Side-chain swaps in a nanobody against a DUF2218 protein

The target is a DUF2218 domain-containing protein from Pseudomonas.

Target sequence: MTISRATVQTDQPGRYILRLSKHWGHKFAVTFDNERSHIDLGDSICELVADSNALHVVLHAPDELTDELQVVIAEHLQRFAPRETQLSFVWTQDNEQGNLKA

Starting nanobody, numbered sequentially along the chain: EVQLVESGGGLVQPGGSLRLSCAASGFMFILYDMSWVRQAPGKGLEWIGRISDDGSTAYNPSLKSLVTISRDNSKNTLYLQMNSLRAEDTATYYCATTIYIGDYRYIFGYWGQGTTVTVSS

Here is the predicted structure of the unmutated complex.
Amino acid sequence: MTISRATVQTDQPGRYILRLSKHWGHKFAVTFDNERSHIDLGDSICELVADSNALHVVLHAPDELTDELQVVIAEHLQRFAPRETQLSFVWTQDNEQGNLKA
Amino acid sequence: EVQLVESGGGLVQPGGSLRLSCAASGFMFILYDMSWVRQAPGKGLEWIGRISDDGSTAYNPSLKSLVTISRDNSKNTLYLQMNSLRAEDTATYYCATTIYIGDYRYIFGYWGQGTTVTVSS
């Protein structure tokens, strides 16, 4: 299992929490509120956390699925952005020592 | 190992109908937008349409009245229904994953090997 993270700069983190949670809530077990979401994708977990000017994305996935799911999550979030807003994703992976980079 | 396998192609008479299938494995099909694309002999690729992971569709305007795309996520299968077939619909038909890259632009990811449809008397 790999933990990877992206911090997405936005003044509307709640927009993405709401839209992704509703979108995947038809297919997956999702618990969410205004400030966070927990999305159970089966073998993987996607968490979203609002900050004042950012959306924090955390992916827990098997190593073989990590790259694929990072692309899928980023693509879905970009889909929910305002038309001319381009989101920036820089994924970092926790190492075996548990270092976190935000 | 990602696989997309088209089936249901073959010889069909003008005016006939045909349903193609695309069986997916080796990736999380339920999370992907999917497209059908065709290539007539000696021609370039022609996009037929797309179906989102939530079931919403978009079609090439020139084909919209002739085709219907559907999916069954429980079977990891994408479908293309074609009606009122003509000789010009003779082509190899491919399914592909579709990736949104912003500003209403899409690119293709994984591709199938194709299934051939021949419309002839």

All structures and outcomes here are computed predictions, and none has been tested at the bench.

1. The I30→W variant is predicted to associate with the target far less readily than the starting nanobody, which remains the template, meaning the best design so far. In the binder's CDR1 loop, I30 rests against target K27 and forms a backbone hydrogen bond with it. With tryptophan there, no reliable binding arrangement emerges, perhaps because its rigid double ring is too bulky.

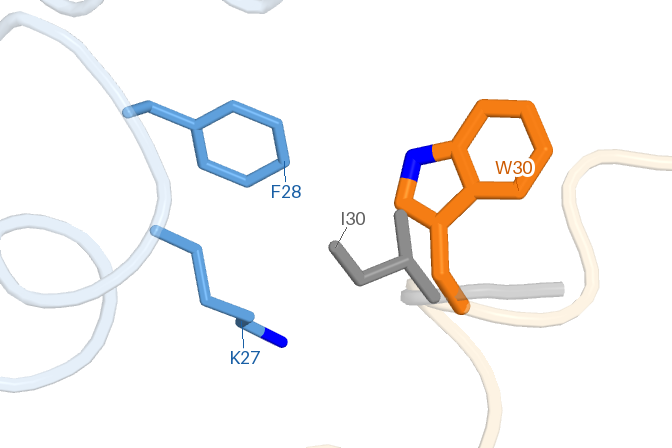
I30→W beside target K27 and F28, with the old side chain gray, the new one orange and target residues blue. These views use one predicted model apiece and draw its polar contacts as dashes; the description keeps to bonds found in a majority of the models.

2. What Y32→F and D33→K do to predicted binding is weaken it sharply. In CDR1, Y32 hydrogen-bonds to target E68 and touches V72, while D33 forms a salt bridge with target R79. The variant cannot be placed with confidence. Phenylalanine lacks tyrosine's hydroxyl, and lysine would bring a positive charge near R79, so either swap could be responsible.

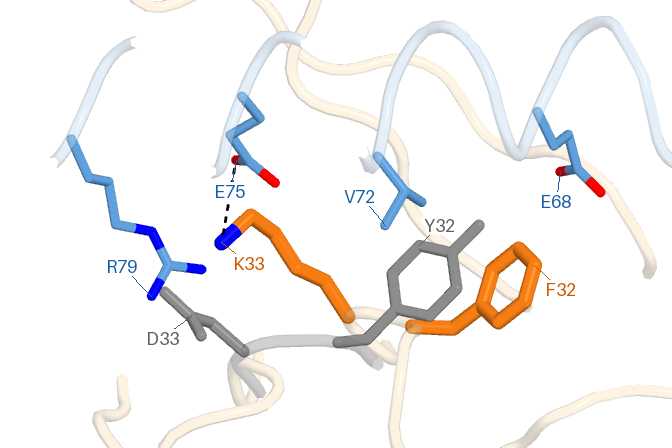
Y32→F and D33→K with target E68, V72, E75 and R79.

3. I101→F, in CDR3, probably impairs binding, according to the prediction. I101 only grazes target Q86, yet with phenylalanine the nanobody's placement becomes uncertain. So faint a contact does not explain the loss.

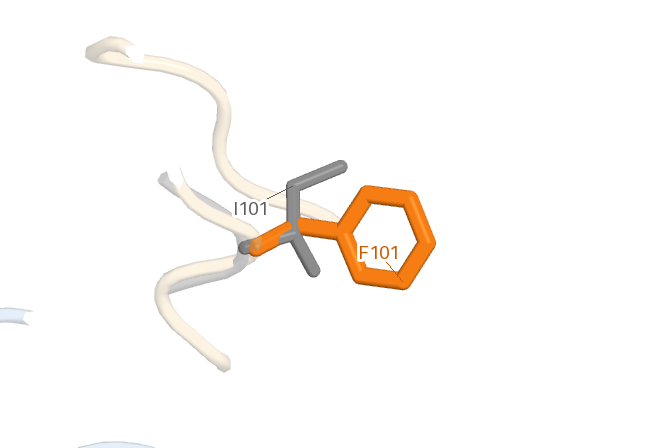
I101→F, with no target residue near enough to draw.

4. With D33→Y and D54→I, the nanobody is expected to associate far less readily than the template. The swaps remove the charge that pairs with target R79 and make the CDR2 residue lying against target H23 hydrophobic. No dependable model of the complex shows which matters more.

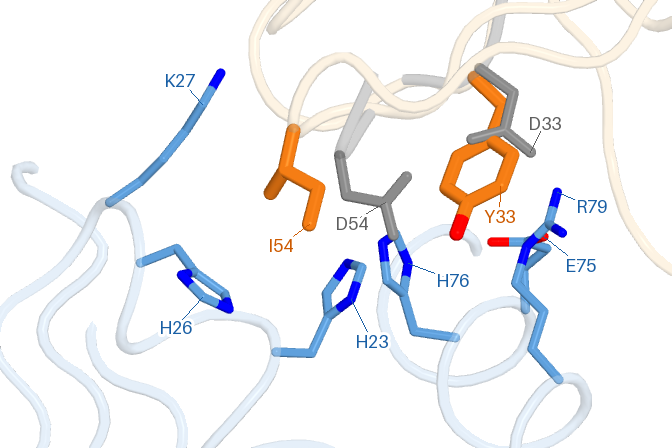
D33→Y and D54→I among target H23, H26, K27, E75, H76 and R79.

5. What D53→G does to modelled binding is weaken it greatly. In CDR2, D53 hydrogen-bonds to target H23 and H76, forms salt bridges with K27 and R79, and makes a backbone hydrogen bond to K27. Glycine leaves no side chain for this cluster of histidines and positive charges, and the variant finds no convincing fit. The aspartate appears to be an anchor.

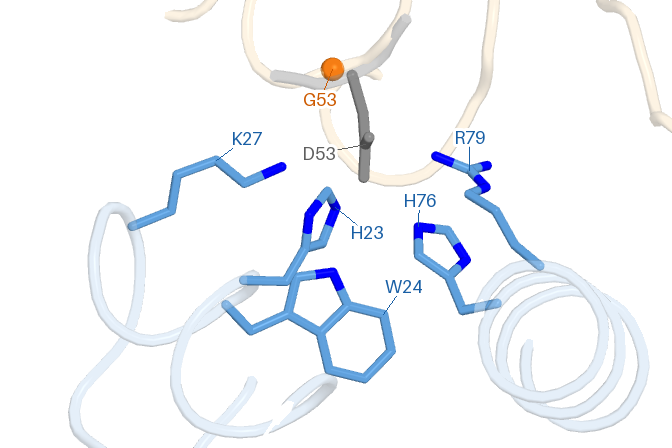
D53→G laid onto the template's pose, near target H23, W24, K27, H76 and R79.

6. Together, M28→R and I30→M probably impair binding, as computed. In the template, these CDR1 residues make backbone hydrogen bonds to target E68 and K27, respectively. Such bonds could in principle survive a change of side chain, but the variant's position is unresolved, leaving the cause unclear.

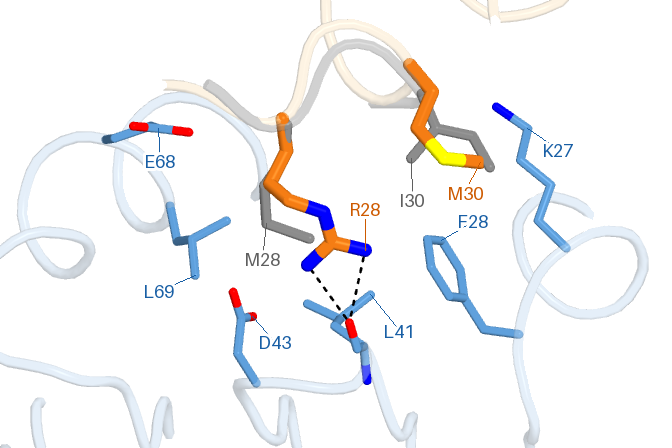
M28→R and I30→M with target K27, F28, L41, D43, E68 and L69.

7. The D33→Q variant is predicted to associate far more readily, and it becomes the template. D33 pairs with target R79 but also sits near the negative charge of target E75. Neutral glutamine hydrogen-bonds to E75 and still lies against R79. Binder Y100 gains a backbone hydrogen bond to E75, while binder S52 and Y104 lose hydrogen bonds to target R79 and R83, respectively. Replacing repulsion with a hydrogen bond seems to outweigh these losses and that of the salt bridge.

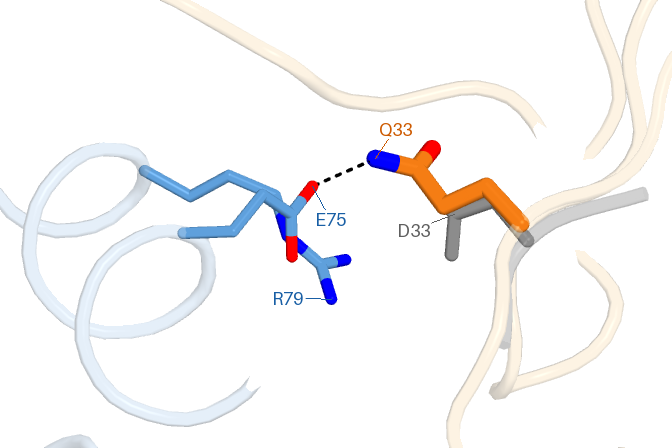
D33→Q beside target E75 and R79.

8. What L31→S and D53→H do to predicted binding is weaken it severely. In CDR1, L31 nestles against target W24, F28 and V72, a hydrophobic patch that small, polar serine would cover poorly. Histidine at 53 removes the negative charge facing target K27 and R79. Either loss could explain why no trustworthy complex results.

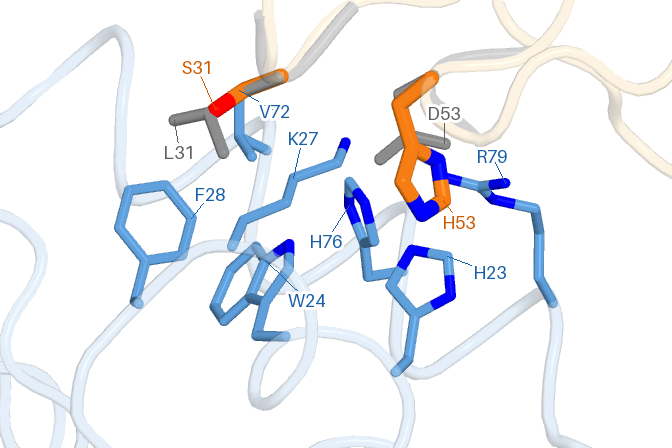
L31→S and D53→H laid onto the template's pose, with target H23, W24, K27, F28, V72, H76 and R79.

9. Y32→E with D54→E probably impairs binding heavily, by the prediction. E32 gives up tyrosine's hydrogen bond and packing and puts a negative charge beside target E68, a plausible source of the loss. E54 keeps the contact with target H23 and adds a hydrogen bond. Binder F27 and I99 gain packing, but binder Q33 loses its contact with target R79, and Y100 its backbone bond to target E75.

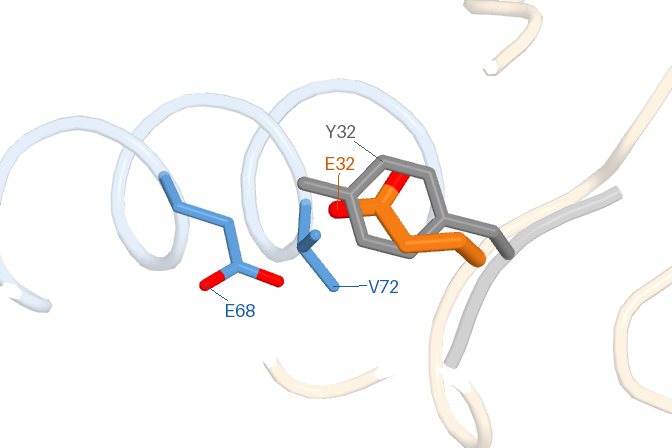
Y32→E beside target E68 and V72.

10. The D103→G variant is expected to associate about as readily as the template, which is kept unchanged. In CDR3, D103 forms a salt bridge with target R83, whereas glycine makes no lasting contact. That bridge to a target loop apparently contributes little overall.

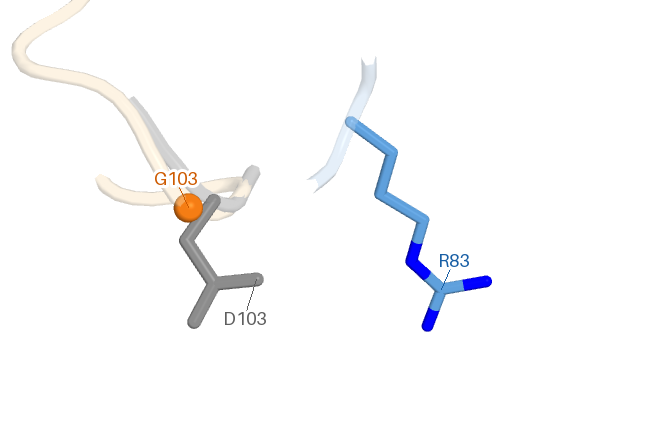
D103→G near target R83.

11. What L31→Y and D54→Q do to computed binding is weaken it greatly. Tyrosine may be too large or polar for leucine's place against target W24, F28 and V72, while glutamine removes a charge beside target H23. The variant has no well-defined placement, and the two effects cannot be separated.

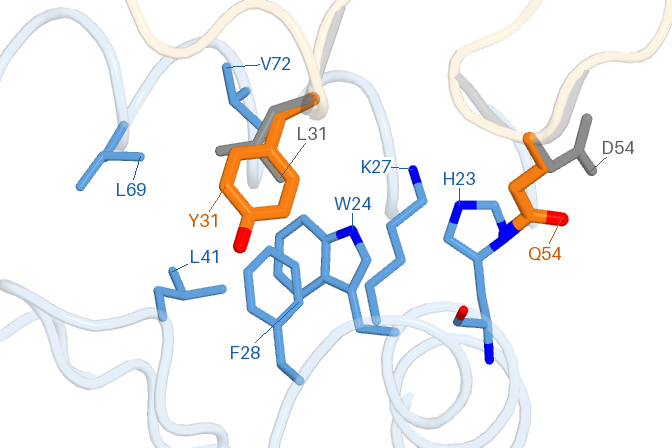
L31→Y and D54→Q laid onto the template's pose, with target H23, W24, K27, F28, L41, L69 and V72.

12. L31→Y with Y32→N probably impairs binding severely, as modelled, and gives no reliable complex. Beyond the change at the hydrophobic patch, asparagine is likely too short to reproduce Y32's packing against target E68 and V72. Both rounds containing L31→Y fare badly, though neither tests it alone.

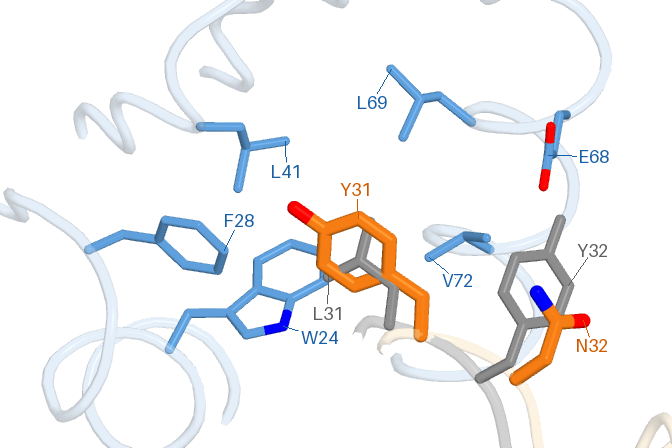
L31→Y and Y32→N with target W24, F28, L41, E68, L69 and V72.

13. With I30→M and Y104→G, the nanobody is predicted to associate more readily, and both swaps enter the template. M30 keeps the backbone bond and packing with target K27 and also reaches target F28, while binder M28 gains packing against target E68. In CDR3, G104 retains little of tyrosine's contact with target R83. Flexible methionine may suit the F28 ring, but the pair shares the credit. I30→M also appears in the losing pair of round 6, a reminder that a paired result does not judge each swap.

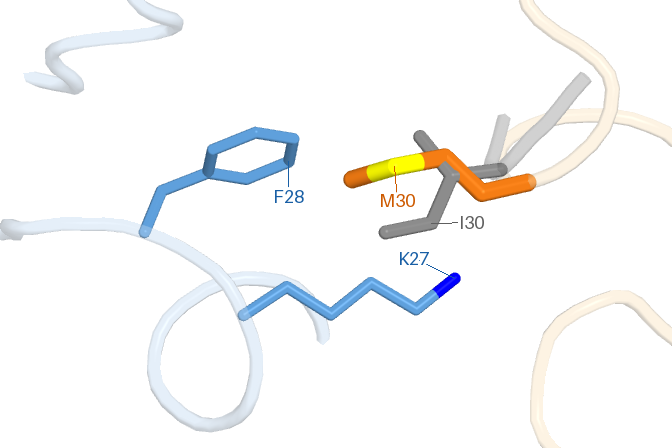
I30→M beside target K27 and F28.

14. What F27→G and M30→S do to predicted binding is weaken it sharply. S30 keeps the backbone bond to target K27 but loses the packing against K27 and F28. Binder M28 also stops packing against target E68, although I99 gains contact with target V71. Binder position 27 only brushes E68 before and after. Lost packing is a likely cause, and glycine may also loosen CDR1.

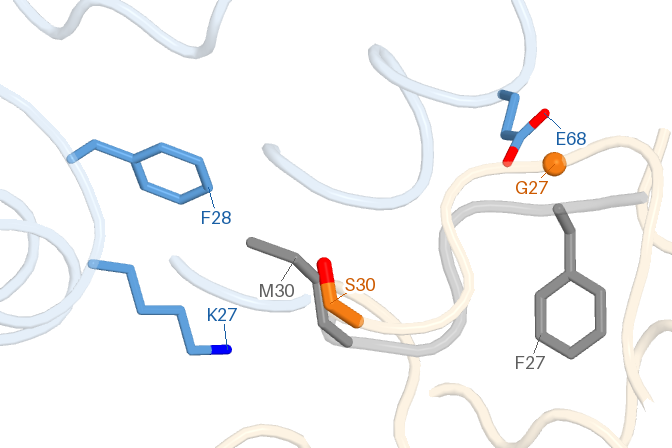
F27→G and M30→S with target K27, F28 and E68.

15. Y32→W with S56→I probably improves binding, by the prediction, and both swaps join the template. Tryptophan preserves the hydrogen bond to target E68 and the packing against E68 and V72, and extends to V71. Binder I99 also gains contact with V71, while binder M28 loses contact with target L69. Position 56, in CDR2, makes no persistent contact in either form, so the larger ring is the likelier explanation, though it is not tested alone.

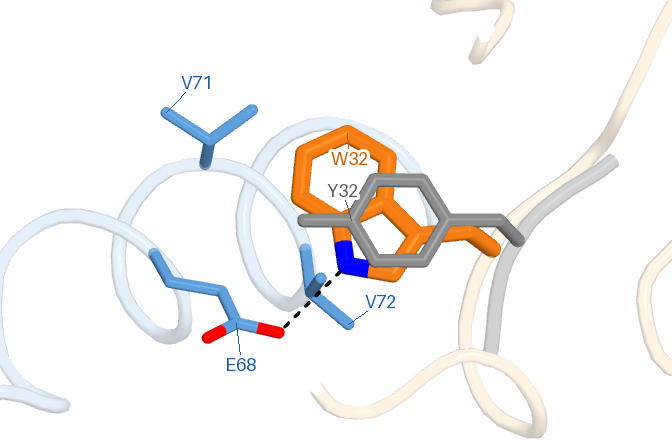
Y32→W beside target E68, V71 and V72.

16. The variant with D53→Y and I101→S is expected to associate far less readily than the template. Tyrosine cannot form D53's salt bridges with target K27 and R79 and may crowd the nearby histidines. In this template, I101 makes a backbone hydrogen bond to target Q86, whose fate is unknown because the variant cannot be positioned reliably.

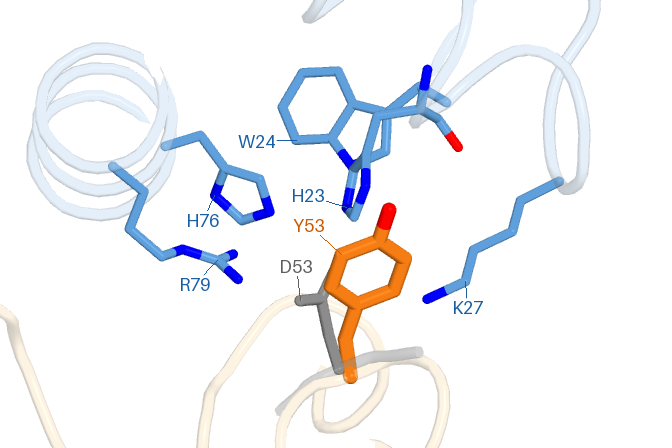
D53→Y laid onto the template's pose, near target H23, W24, K27, H76 and R79.

17. What Q33→Y and I99→V do to modelled binding is weaken it greatly. Y33 still lies against target R79 but hydrogen-bonds to it instead of E75. In CDR3, V99 keeps isoleucine's contacts with target V71 and E75. Binder D53 loses its salt bridge to R79, and binder Y100 its packing against E75, suggesting that a bulky ring at 33 disturbs its neighbours.

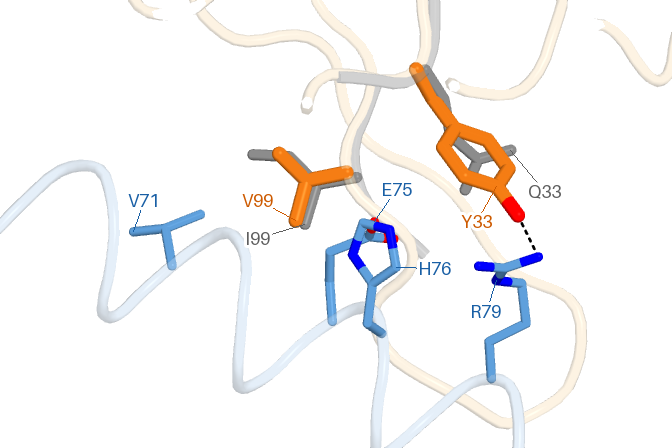
Q33→Y and I99→V with target V71, E75, H76 and R79.

18. W32→K with D54→Y probably impairs binding heavily, as computed, so the template stands. Despite its complementary charge, K32 only skims target E68, V71 and V72, and binder M28 loses its packing against E68. Y54 hydrogen-bonds to the backbone of target H23 and spreads its contact from H23 to H26 and K27. Whatever that adds, it seems not to replace the tryptophan.

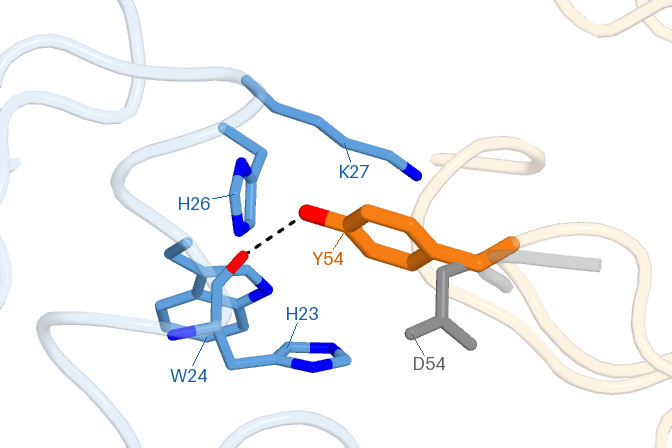
D54→Y with target H23, W24, H26 and K27.

The best design overall is the template from round 15, carrying I30→M, Y32→W, D33→Q, S56→I and Y104→G. It is predicted to bind far better than the start, and its interface is modelled with confidence.

Final sequence: EVQLVESGGGLVQPGGSLRLSCAASGFMFMLWQMSWVRQAPGKGLEWIGRISDDGITAYNPSLKSLVTISRDNSKNTLYLQMNSLRAEDTATYYCATTIYIGDGRYIFGYWGQGTTVTVSS

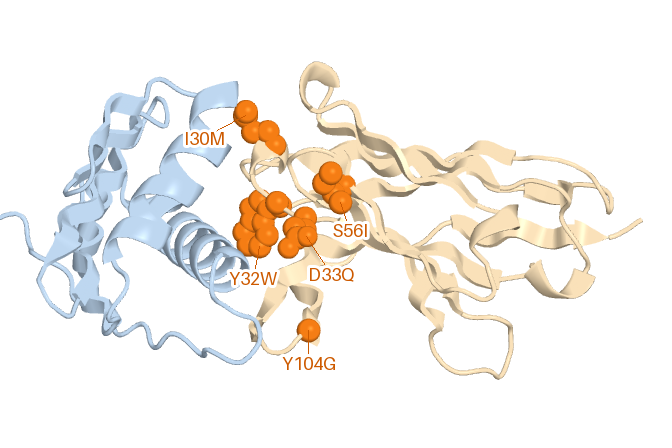
The whole final complex, with the target pale blue, the binder pale orange and side chains that differ from the start as orange spheres.

The predictions favor an interface carried by binder positions 30 to 33 and 53. They prefer a flexible hydrophobic methionine at 30 against target K27 and F28, and leucine at 31 against target W24, F28 and V72. At 32 they favor a large aromatic residue that hydrogen-bonds to target E68 while covering V71 and V72. Neutral glutamine suits 33, between the opposite charges of target E75 and R79, and aspartate suits 53, among target H23, K27, H76 and R79. In CDR3, I99 and Y100 add packing along the helical surface, and isoleucine is preferred to phenylalanine at 101, while the salt bridge to target R83 looks dispensable.

The clearest things to avoid are tryptophan at binder position 30, a negative charge at 33 and removal of the side chain at 53. Paired swaps also argue, less directly, against serine at 30, serine or tyrosine at 31, charged or small residues at 32, and lysine or tyrosine at 33. Every replacement of binder D54 comes in a losing pair, so the predictions give no reason to change it.